# Reshaping a nanobody against a Haloarcula cupin

The target is a cupin type-2 domain-containing protein from Haloarcula.

Target sequence: MGYHHFAVDDIEPTPDRPSVQRSISDAAGLDNAAVNVYEVAPGDDIPLAYHYHDDQEELFYVLSGTLAVETPEGTYEVDENEVFVVEPDSPQRAHNPESATESVKTIVIGAPAVDDVHPYDPE

Starting nanobody, numbered sequentially rather than by an antibody scheme: EVQLVESGGGQVETGGSLRLSCQASGSLDNFYFVAWFRQRPGKEREFVATIKIKDGETTYGSSVKGRFTISRDNAKSTVYLQMNSLKPEDTAVYYCYAYSRRSESWGQGTQVTVSS

Predicted starting complex, target first:
């Protein structure tokens, strides 16, 4: 039995990342879901760039800015207070376009917390 | 923190071969896969090849399949990219990338230039 309460800004960013990632799930020692907050500058991707998962469902909840999500069906623009959900076997690339005027802040949830990612070649 | 260092890049004529190496500063066992990406002039970084650390399964981008081979030597904490039948469009900076759910690392990149 356990409870955790902390400010996200007090979580140290994960080292050696191109985008700023703060892991809520690591900070709380959770094993069932990966829960991360990203701050994505214009021109940066949420890692891994274009990819898909075998079993993991992914959810993006945008806290500020507009997240661009490329898919084989087209590009989605996910605005503040909107959600984008990715089913298994669904390729996507979440990023902040270089033309953007502000950073994107988004919470990203992946469940189950498994290593099942595949890079995707859209060509 | 695992650091990745690429080597083996250089200039080669069309039809030639190069072997790139990616050496990790620590064990690769904590990663799900290691990959090669490349960035061609004026293009975004693109996927080239992966190898899963646990079972050795490989996948390749369509433009390199049949010409490039990714392999590993876990005892040396090293991943290789054998590039054969090189073409001018293979000219790029090649990056090594290691991924797991809790960690990822990029190398600094190594330049490959294929002259006609």
């Amino acid at each position: 039995m356990g409870y955790h309460h902390f400010a996200v800004d007090d979580i140290e960013p994960t080292p050696d990342r191109p985008s700023v990632q703060r892991s809520i799930s690591d900070a709380a020692g959770l094993d069932n879901a990966a829960v991360n907050v990203y701050e994505v500058a214009p021109g940066d991707d949420i890692p891994l760039a274009y990819h898909y998962h075998d079993d993991q469902e992914e959810l993006f909840y945008v806290l500020s800015g507009t997240l661009a999500v490329e898919t084989p069906e087209g590009t989605y623009e996910v605005d503040e207070n909107e959600v984008f959900v990715v089913e298994p076997d669904s390729p996507q690339r979440a990023h902040n376009p270089e033309s953007a005027t502000e950073s994107v802040k988004t919470i990203v949830i992946g469940a189950p917390a498994v290593d099942d990612v595949h890079p995707y070649d859209p060509e | 923190e695992v650091q990745l260092v690429e080597s083996g890049g250089g200039q080669v004529e069309t039809g030639g071969s190069l072997r790139l190496s990616c050496q990790a500063s620590g064990s690769l066992d904590n990663f799900y896969f290691v990959a090669w990406f490349r960035q061609r002039p004026g293009k975004e970084r693109e996927f080239v090849a992966t190898i899963k650390i646990k079972d050795g399964e490989t996948t390749y981008g369509s433009s390199v399949k049949g010409r490039f081979t990714i392999s590993r030597d876990n005892a040396k904490s090293t991943v290789y990219l054998q590039m054969n039948s090189l073409k001018p469009e293979d000219t790029a900076v090649y990056y090594c990338y290691a991924y797991s759910r809790r960690s990822e690392s990029w190398g600094q990149g190594t330049q490959v230039t294929v002259s006609s």

All structures here are computer models, and the effects on binding are predicted from them rather than measured.

1. Y32→F, in the nanobody's CDR1, is predicted to be harmful compared with the starting design, our first baseline. The tyrosine rests against target residues D115, D116 and V117. Phenylalanine keeps the ring but lacks the hydroxyl, and the mutant has no reliable placement on the target. A polar tip may matter beside those aspartates.

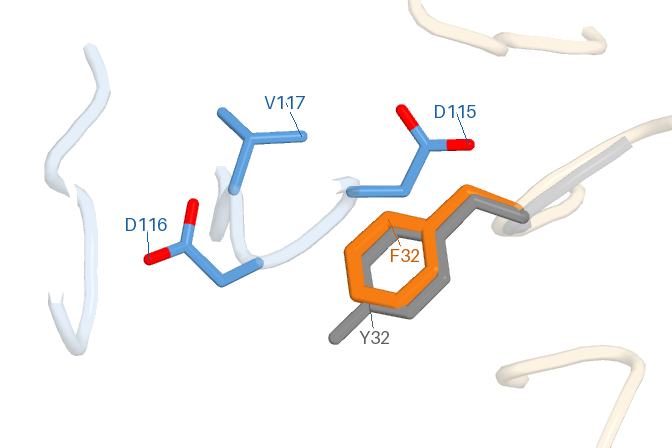
Y32→F beside target D115, D116 and V117, with the old side chain in gray, the new one in orange and the target's residues in blue. These views use one predicted model apiece and draw its polar contacts as dashes; the text goes by what most predictions agree on, which may be fewer bonds.

2. With Y32→R/R101→G, the modelled interface deteriorates. In CDR3, R101 lies along target A113 and V114, hydrogen-bonds to the backbone of A113, and uses its own backbone to bond to D115. Glycine removes that side chain and may loosen the loop, while position 32 loses its ring. The mutant's pose is uncertain, and either substitution could be responsible.

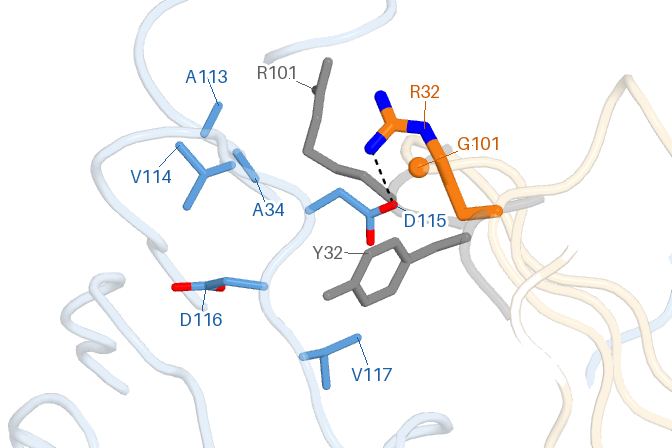
Y32→R/R101→G with target A34 and the stretch from A113 to V117.

3. T50→N, in CDR2, is expected to hurt. The threonine touches target P119, whereas the asparagine mutant finds no convincing fit. A proline ring offers mostly nonpolar surface, probably a poor partner for an amide.

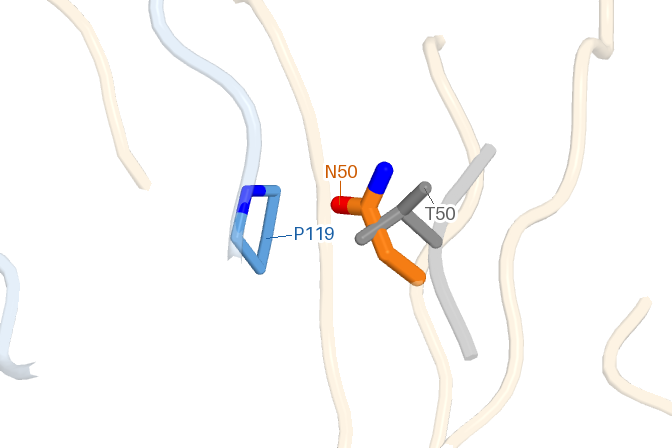
T50→N next to target P119.

4. The CDR3 substitution Y99→P lowers predicted affinity. Y99 leans on target V117, and the mutant cannot be placed with confidence. Proline both removes the aromatic ring and constrains the backbone, so the cost could lie in packing or in loop shape.

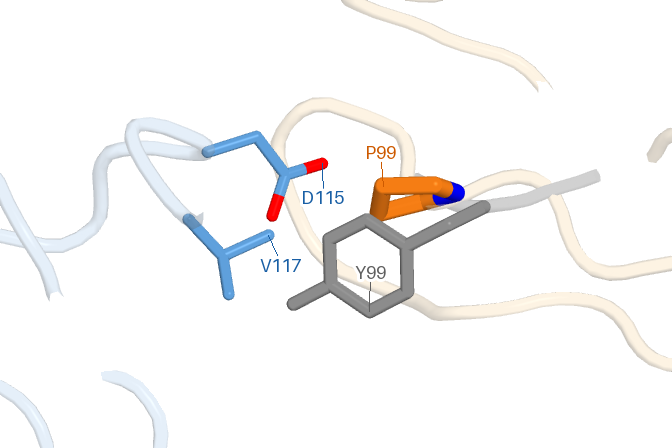
Y99→P near target D115 and V117.

5. F33→K, in CDR1, is predicted to be harmful. The phenylalanine meets a nonpolar patch made of target L48, V117 and P119. No dependable pose emerges with lysine, whose charge would plausibly be costly to bury there.

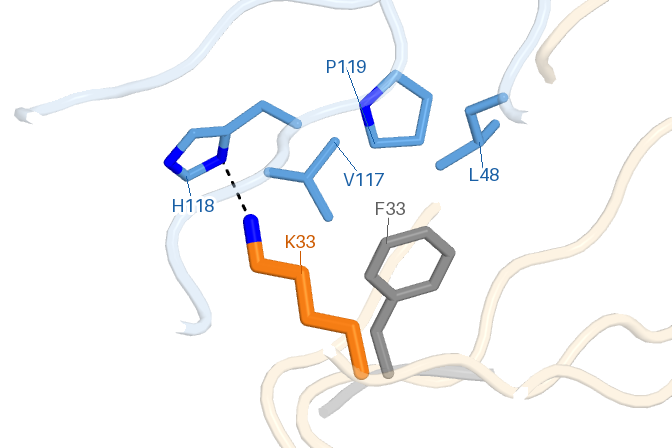
F33→K among target L48, V117, H118 and P119.

6. Predicted affinity is lower with Y99→M. Methionine is hydrophobic and spares the backbone proline's constraints, yet the contact with target V117 again gives way to an uncertain pose. This suggests that something about tyrosine itself, perhaps its flat ring, is useful.

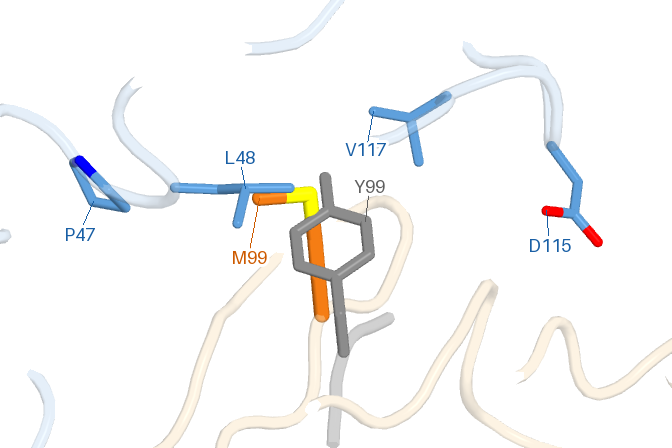
Y99→M with target P47, L48, D115 and V117.

7. R102→L, in CDR3, is expected to hurt. The arginine forms salt bridges with target D26 and D31, which leucine cannot do, and the mutant has no well-defined binding mode. Positive charge appears to suit this acidic patch.

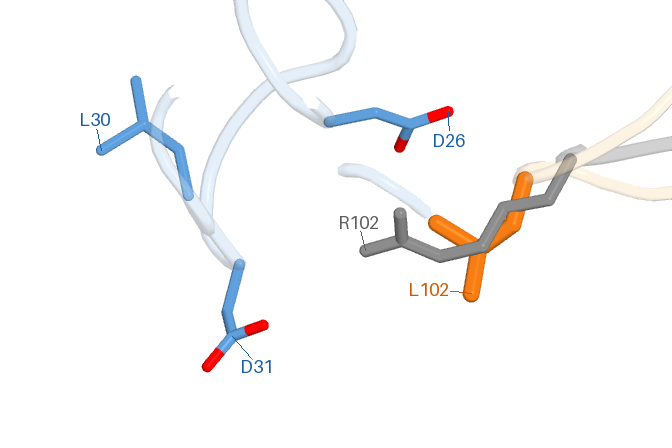
R102→L beside target D26, L30 and D31.

8. With T50→W, the modelled interface improves. Where threonine reaches only target P119, tryptophan covers both H118 and P119, although the nanobody's F33 loses its own contact with that proline. Aromatic rings stack well on prolines, which may explain why a broad indole does better than threonine or asparagine. This mutant becomes the baseline.

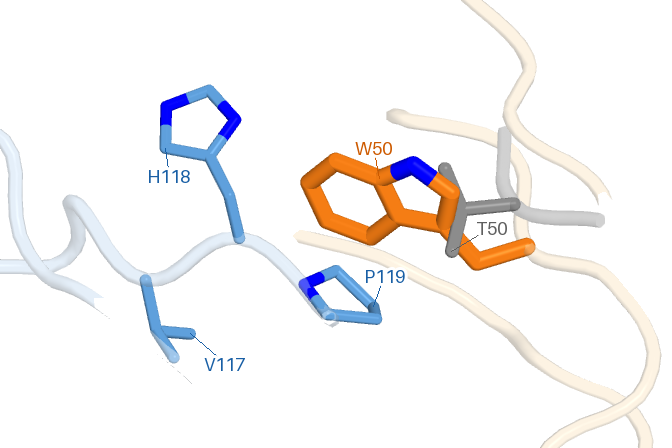
T50→W with target V117, H118 and P119.

9. Y99→M, now in the presence of W50, is predicted to be very harmful. The ring that meets target V117 is gone, and the complex is again poorly defined. The gain in CDR2 does not seem to make Y99 dispensable.

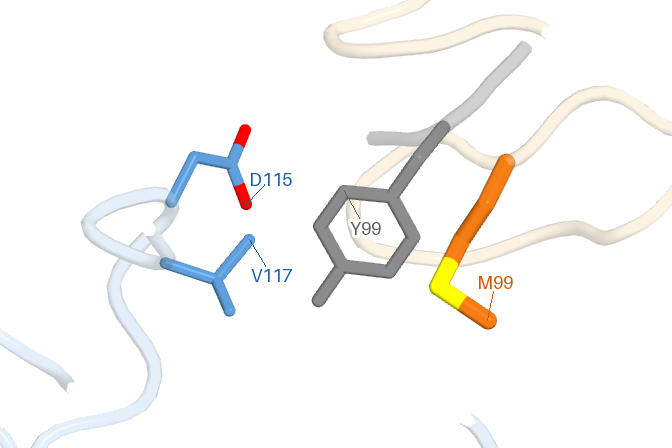
Y99→M next to target D115 and V117.

10. Y32→L/S100→A gives much lower predicted affinity. Leucine replaces the ring lying along target D115 to V117, while alanine replaces a CDR3 serine that only grazes D115. Those old contacts make position 32 the likelier cause, but there is no trustworthy new pose, and the two effects cannot be separated.

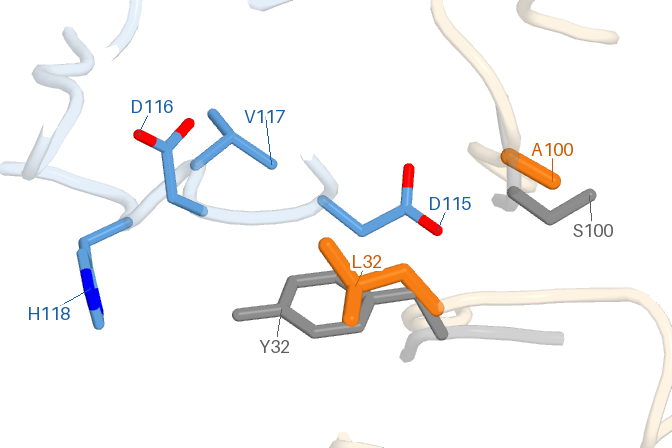
Y32→L/S100→A along target residues D115 to H118.

11. R101→W/E104→Y, both in CDR3, is expected to help. W101 gives up arginine's hydrogen bond to target A113 but keeps the backbone bond to D115, and it spreads over D31, A33 and A34 as well as A113 to D115. Position 104 trades a salt bridge with target R17 for contact with Q21 and P47, and the nanobody's W106 now touches target P18. Broader packing plausibly outweighs the lost polar contacts, though the credit belongs to the pair. Both substitutions enter the baseline.

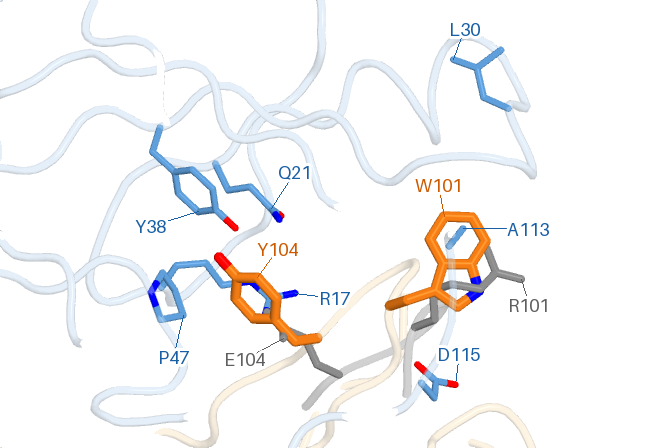
R101→W/E104→Y with target R17, Q21, L30, Y38, P47, A113 and D115.

12. The modelled interface deteriorates sharply with W101→E/Y104→E. Both new rings are removed, and no clear pose remains. Glutamate at 104 is workable in earlier baselines, so suspicion falls on E101, which would put a negative charge near target D31 and D115 while giving up tryptophan's packing.

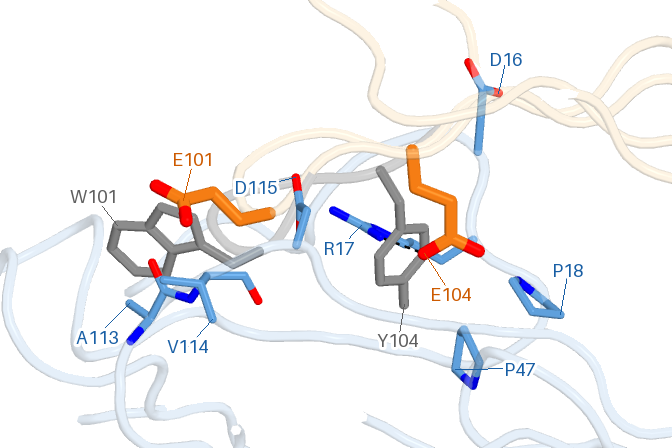
W101→E/Y104→E near target D16 to P18, P47 and A113 to D115.

13. W50→Y/Y97→W is expected to hurt badly. In the baseline, W50 spans target V117 to P119, and Y97, at the base of CDR3, sits against target L48. Both positions stay aromatic, yet the mutant lacks a credible fit. Ring size or shape may matter at one site or both.

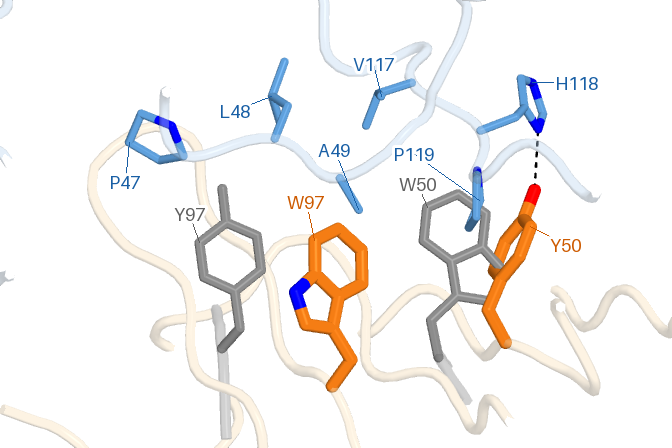
W50→Y/Y97→W with target P47 to A49 and V117 to P119.

14. Predicted affinity is higher with F33→G/S105→L. Glycine gives up phenylalanine's contacts with target L48 and V117, while position 105, in CDR3, has no lasting contact before or after. Elsewhere, the nanobody's E44 is no longer close to the like-charged target E70, and W50 loses touch with target H118. Less repulsion might contribute, but the contacts do not really explain the gain. Both substitutions are carried forward.

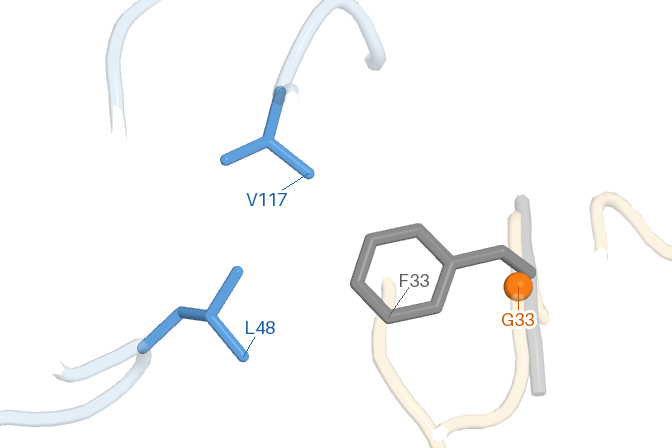
F33→G beside target L48 and V117.

15. Y97→R/Y104→R is predicted to be strongly harmful. In this baseline, Y97 covers target P47 and L48, while Y104 touches P47 and hydrogen-bonds to target Q21 and Y38. The mutant's placement is unreliable, but one arginine would face a nonpolar patch and the other would lie near the target's R17. Either could be unfavorable.

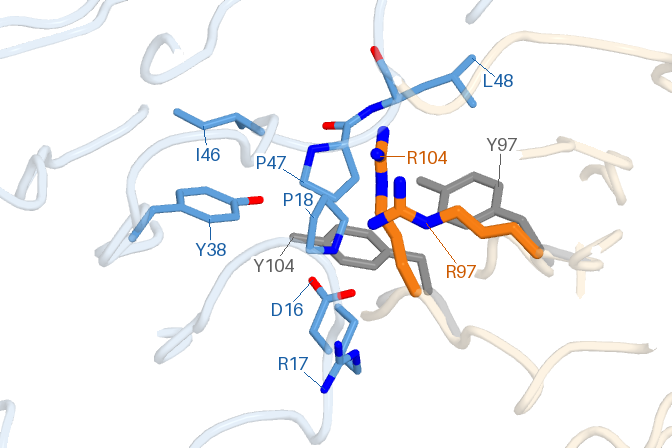
Y97→R/Y104→R laid onto the earlier design's pose, with target residues including R17, Y38, P47 and L48.

16. Y32→H is predicted to be harmless, with about the same result as the baseline. Histidine keeps the contact with target D115 and exchanges packing against D116 and V117 for a hydrogen bond to the V117 backbone. The nanobody's E44 also comes near the like-charged target E98. A ring with a polar group seems able to stand in for tyrosine, but without a gain, Y32 stays.

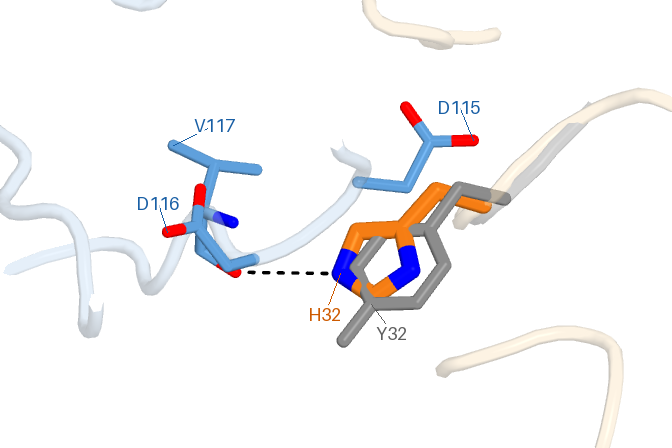
Y32→H with target D115, D116 and V117.

17. With Y32→M, predicted affinity is far lower. Tyrosine's fit along target D115 to V117 is replaced by no settled arrangement. Methionine is flexible and largely nonpolar, so the result supports the idea that this site prefers a polar ring.

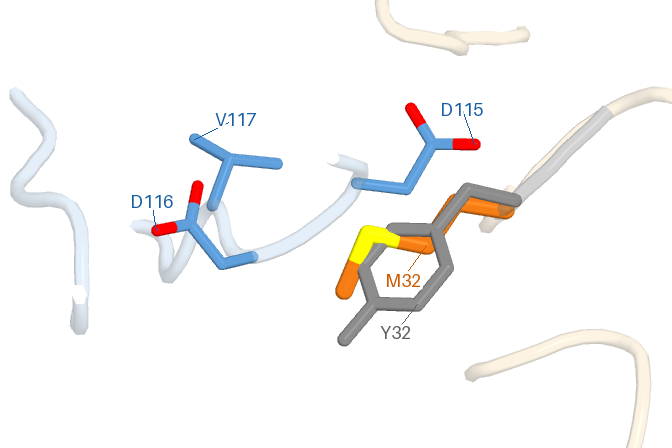
Y32→M alongside target D115, D116 and V117.

18. Y32→L/Y104→R makes the modelled interface deteriorate severely. It removes one tyrosine from target D115 to V117 and another from target Q21, Y38 and P47, leaving the pose in doubt. Each substitution also appears in another harmful pair, but neither is tested alone.

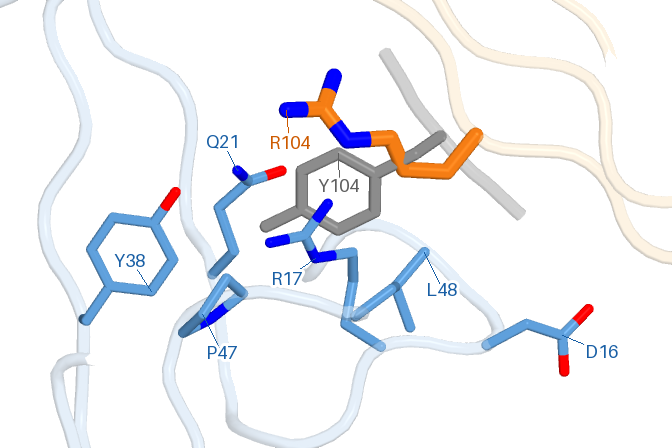
Y104→R among target D16, R17, Q21, Y38, P47 and L48.

19. Y104→D is predicted to be helpful. Aspartate gives up tyrosine's contacts with target Q21, Y38 and P47 and forms a salt bridge with R17, as the original glutamate does. The nanobody's framework residue F37 also gains a contact with target A49. In this setting, pairing charges appears to be worth more than the ring's packing and hydrogen bonds, and D104 is kept.

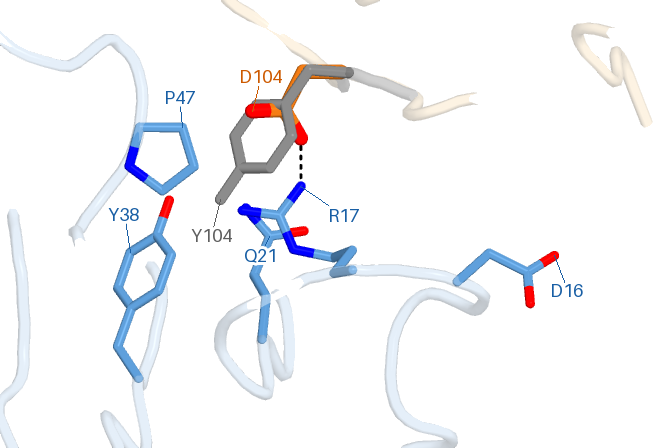
Y104→D with target D16, R17, Q21, Y38 and P47.

The best design overall is mutant 19, which carries F33→G/T50→W/R101→W/E104→D/S105→L relative to the start. Its predicted binding is far better than the starting nanobody's, although its interface is modelled with only moderate confidence.

Final sequence: EVQLVESGGGQVETGGSLRLSCQASGSLDNFYGVAWFRQRPGKEREFVAWIKIKDGETTYGSSVKGRFTISRDNAKSTVYLQMNSLKPEDTAVYYCYAYSWRSDLWGQGTQVTVSS

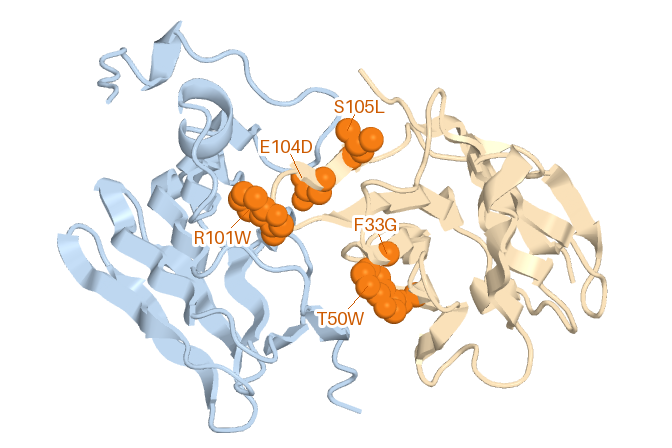
The whole final complex, with the target in pale blue, the nanobody in pale orange and the side chains that differ from the start as orange spheres.

Against this target, the predictions favor aromatic side chains along the stretch from A113 to P119. On the nanobody, that means tryptophan at 50 over target V117 and P119, tyrosine at 99 against V117, and a polar ring, tyrosine or histidine, at 32 beside target D115. Tryptophan at 101 links this stretch to target D31 and A34 while keeping a backbone hydrogen bond to D115, although its benefit is seen only as part of a pair. Nanobody F47 adds to the cover on P119, and F37, Y97 and W106 meet a second nonpolar patch, target P47 to A49.

Around this packing, the predictions favor complementary charges: arginine at 102 for target D31, and aspartate at 104 for target R17. The framework's E44 also pairs with target R93, though it sits near the like-charged D45 and is never varied. Nanobody G33 and L105 are favored together, for reasons the contacts leave unclear.

The models argue against purely nonpolar replacements for Y32, lysine at 33, asparagine at 50, proline or methionine at 99, and leucine at 102. With less certainty, because the evidence comes from double mutants, they also disfavor glutamate at 101, arginine at 97 or 104, and exchanging the rings at 50 and 97.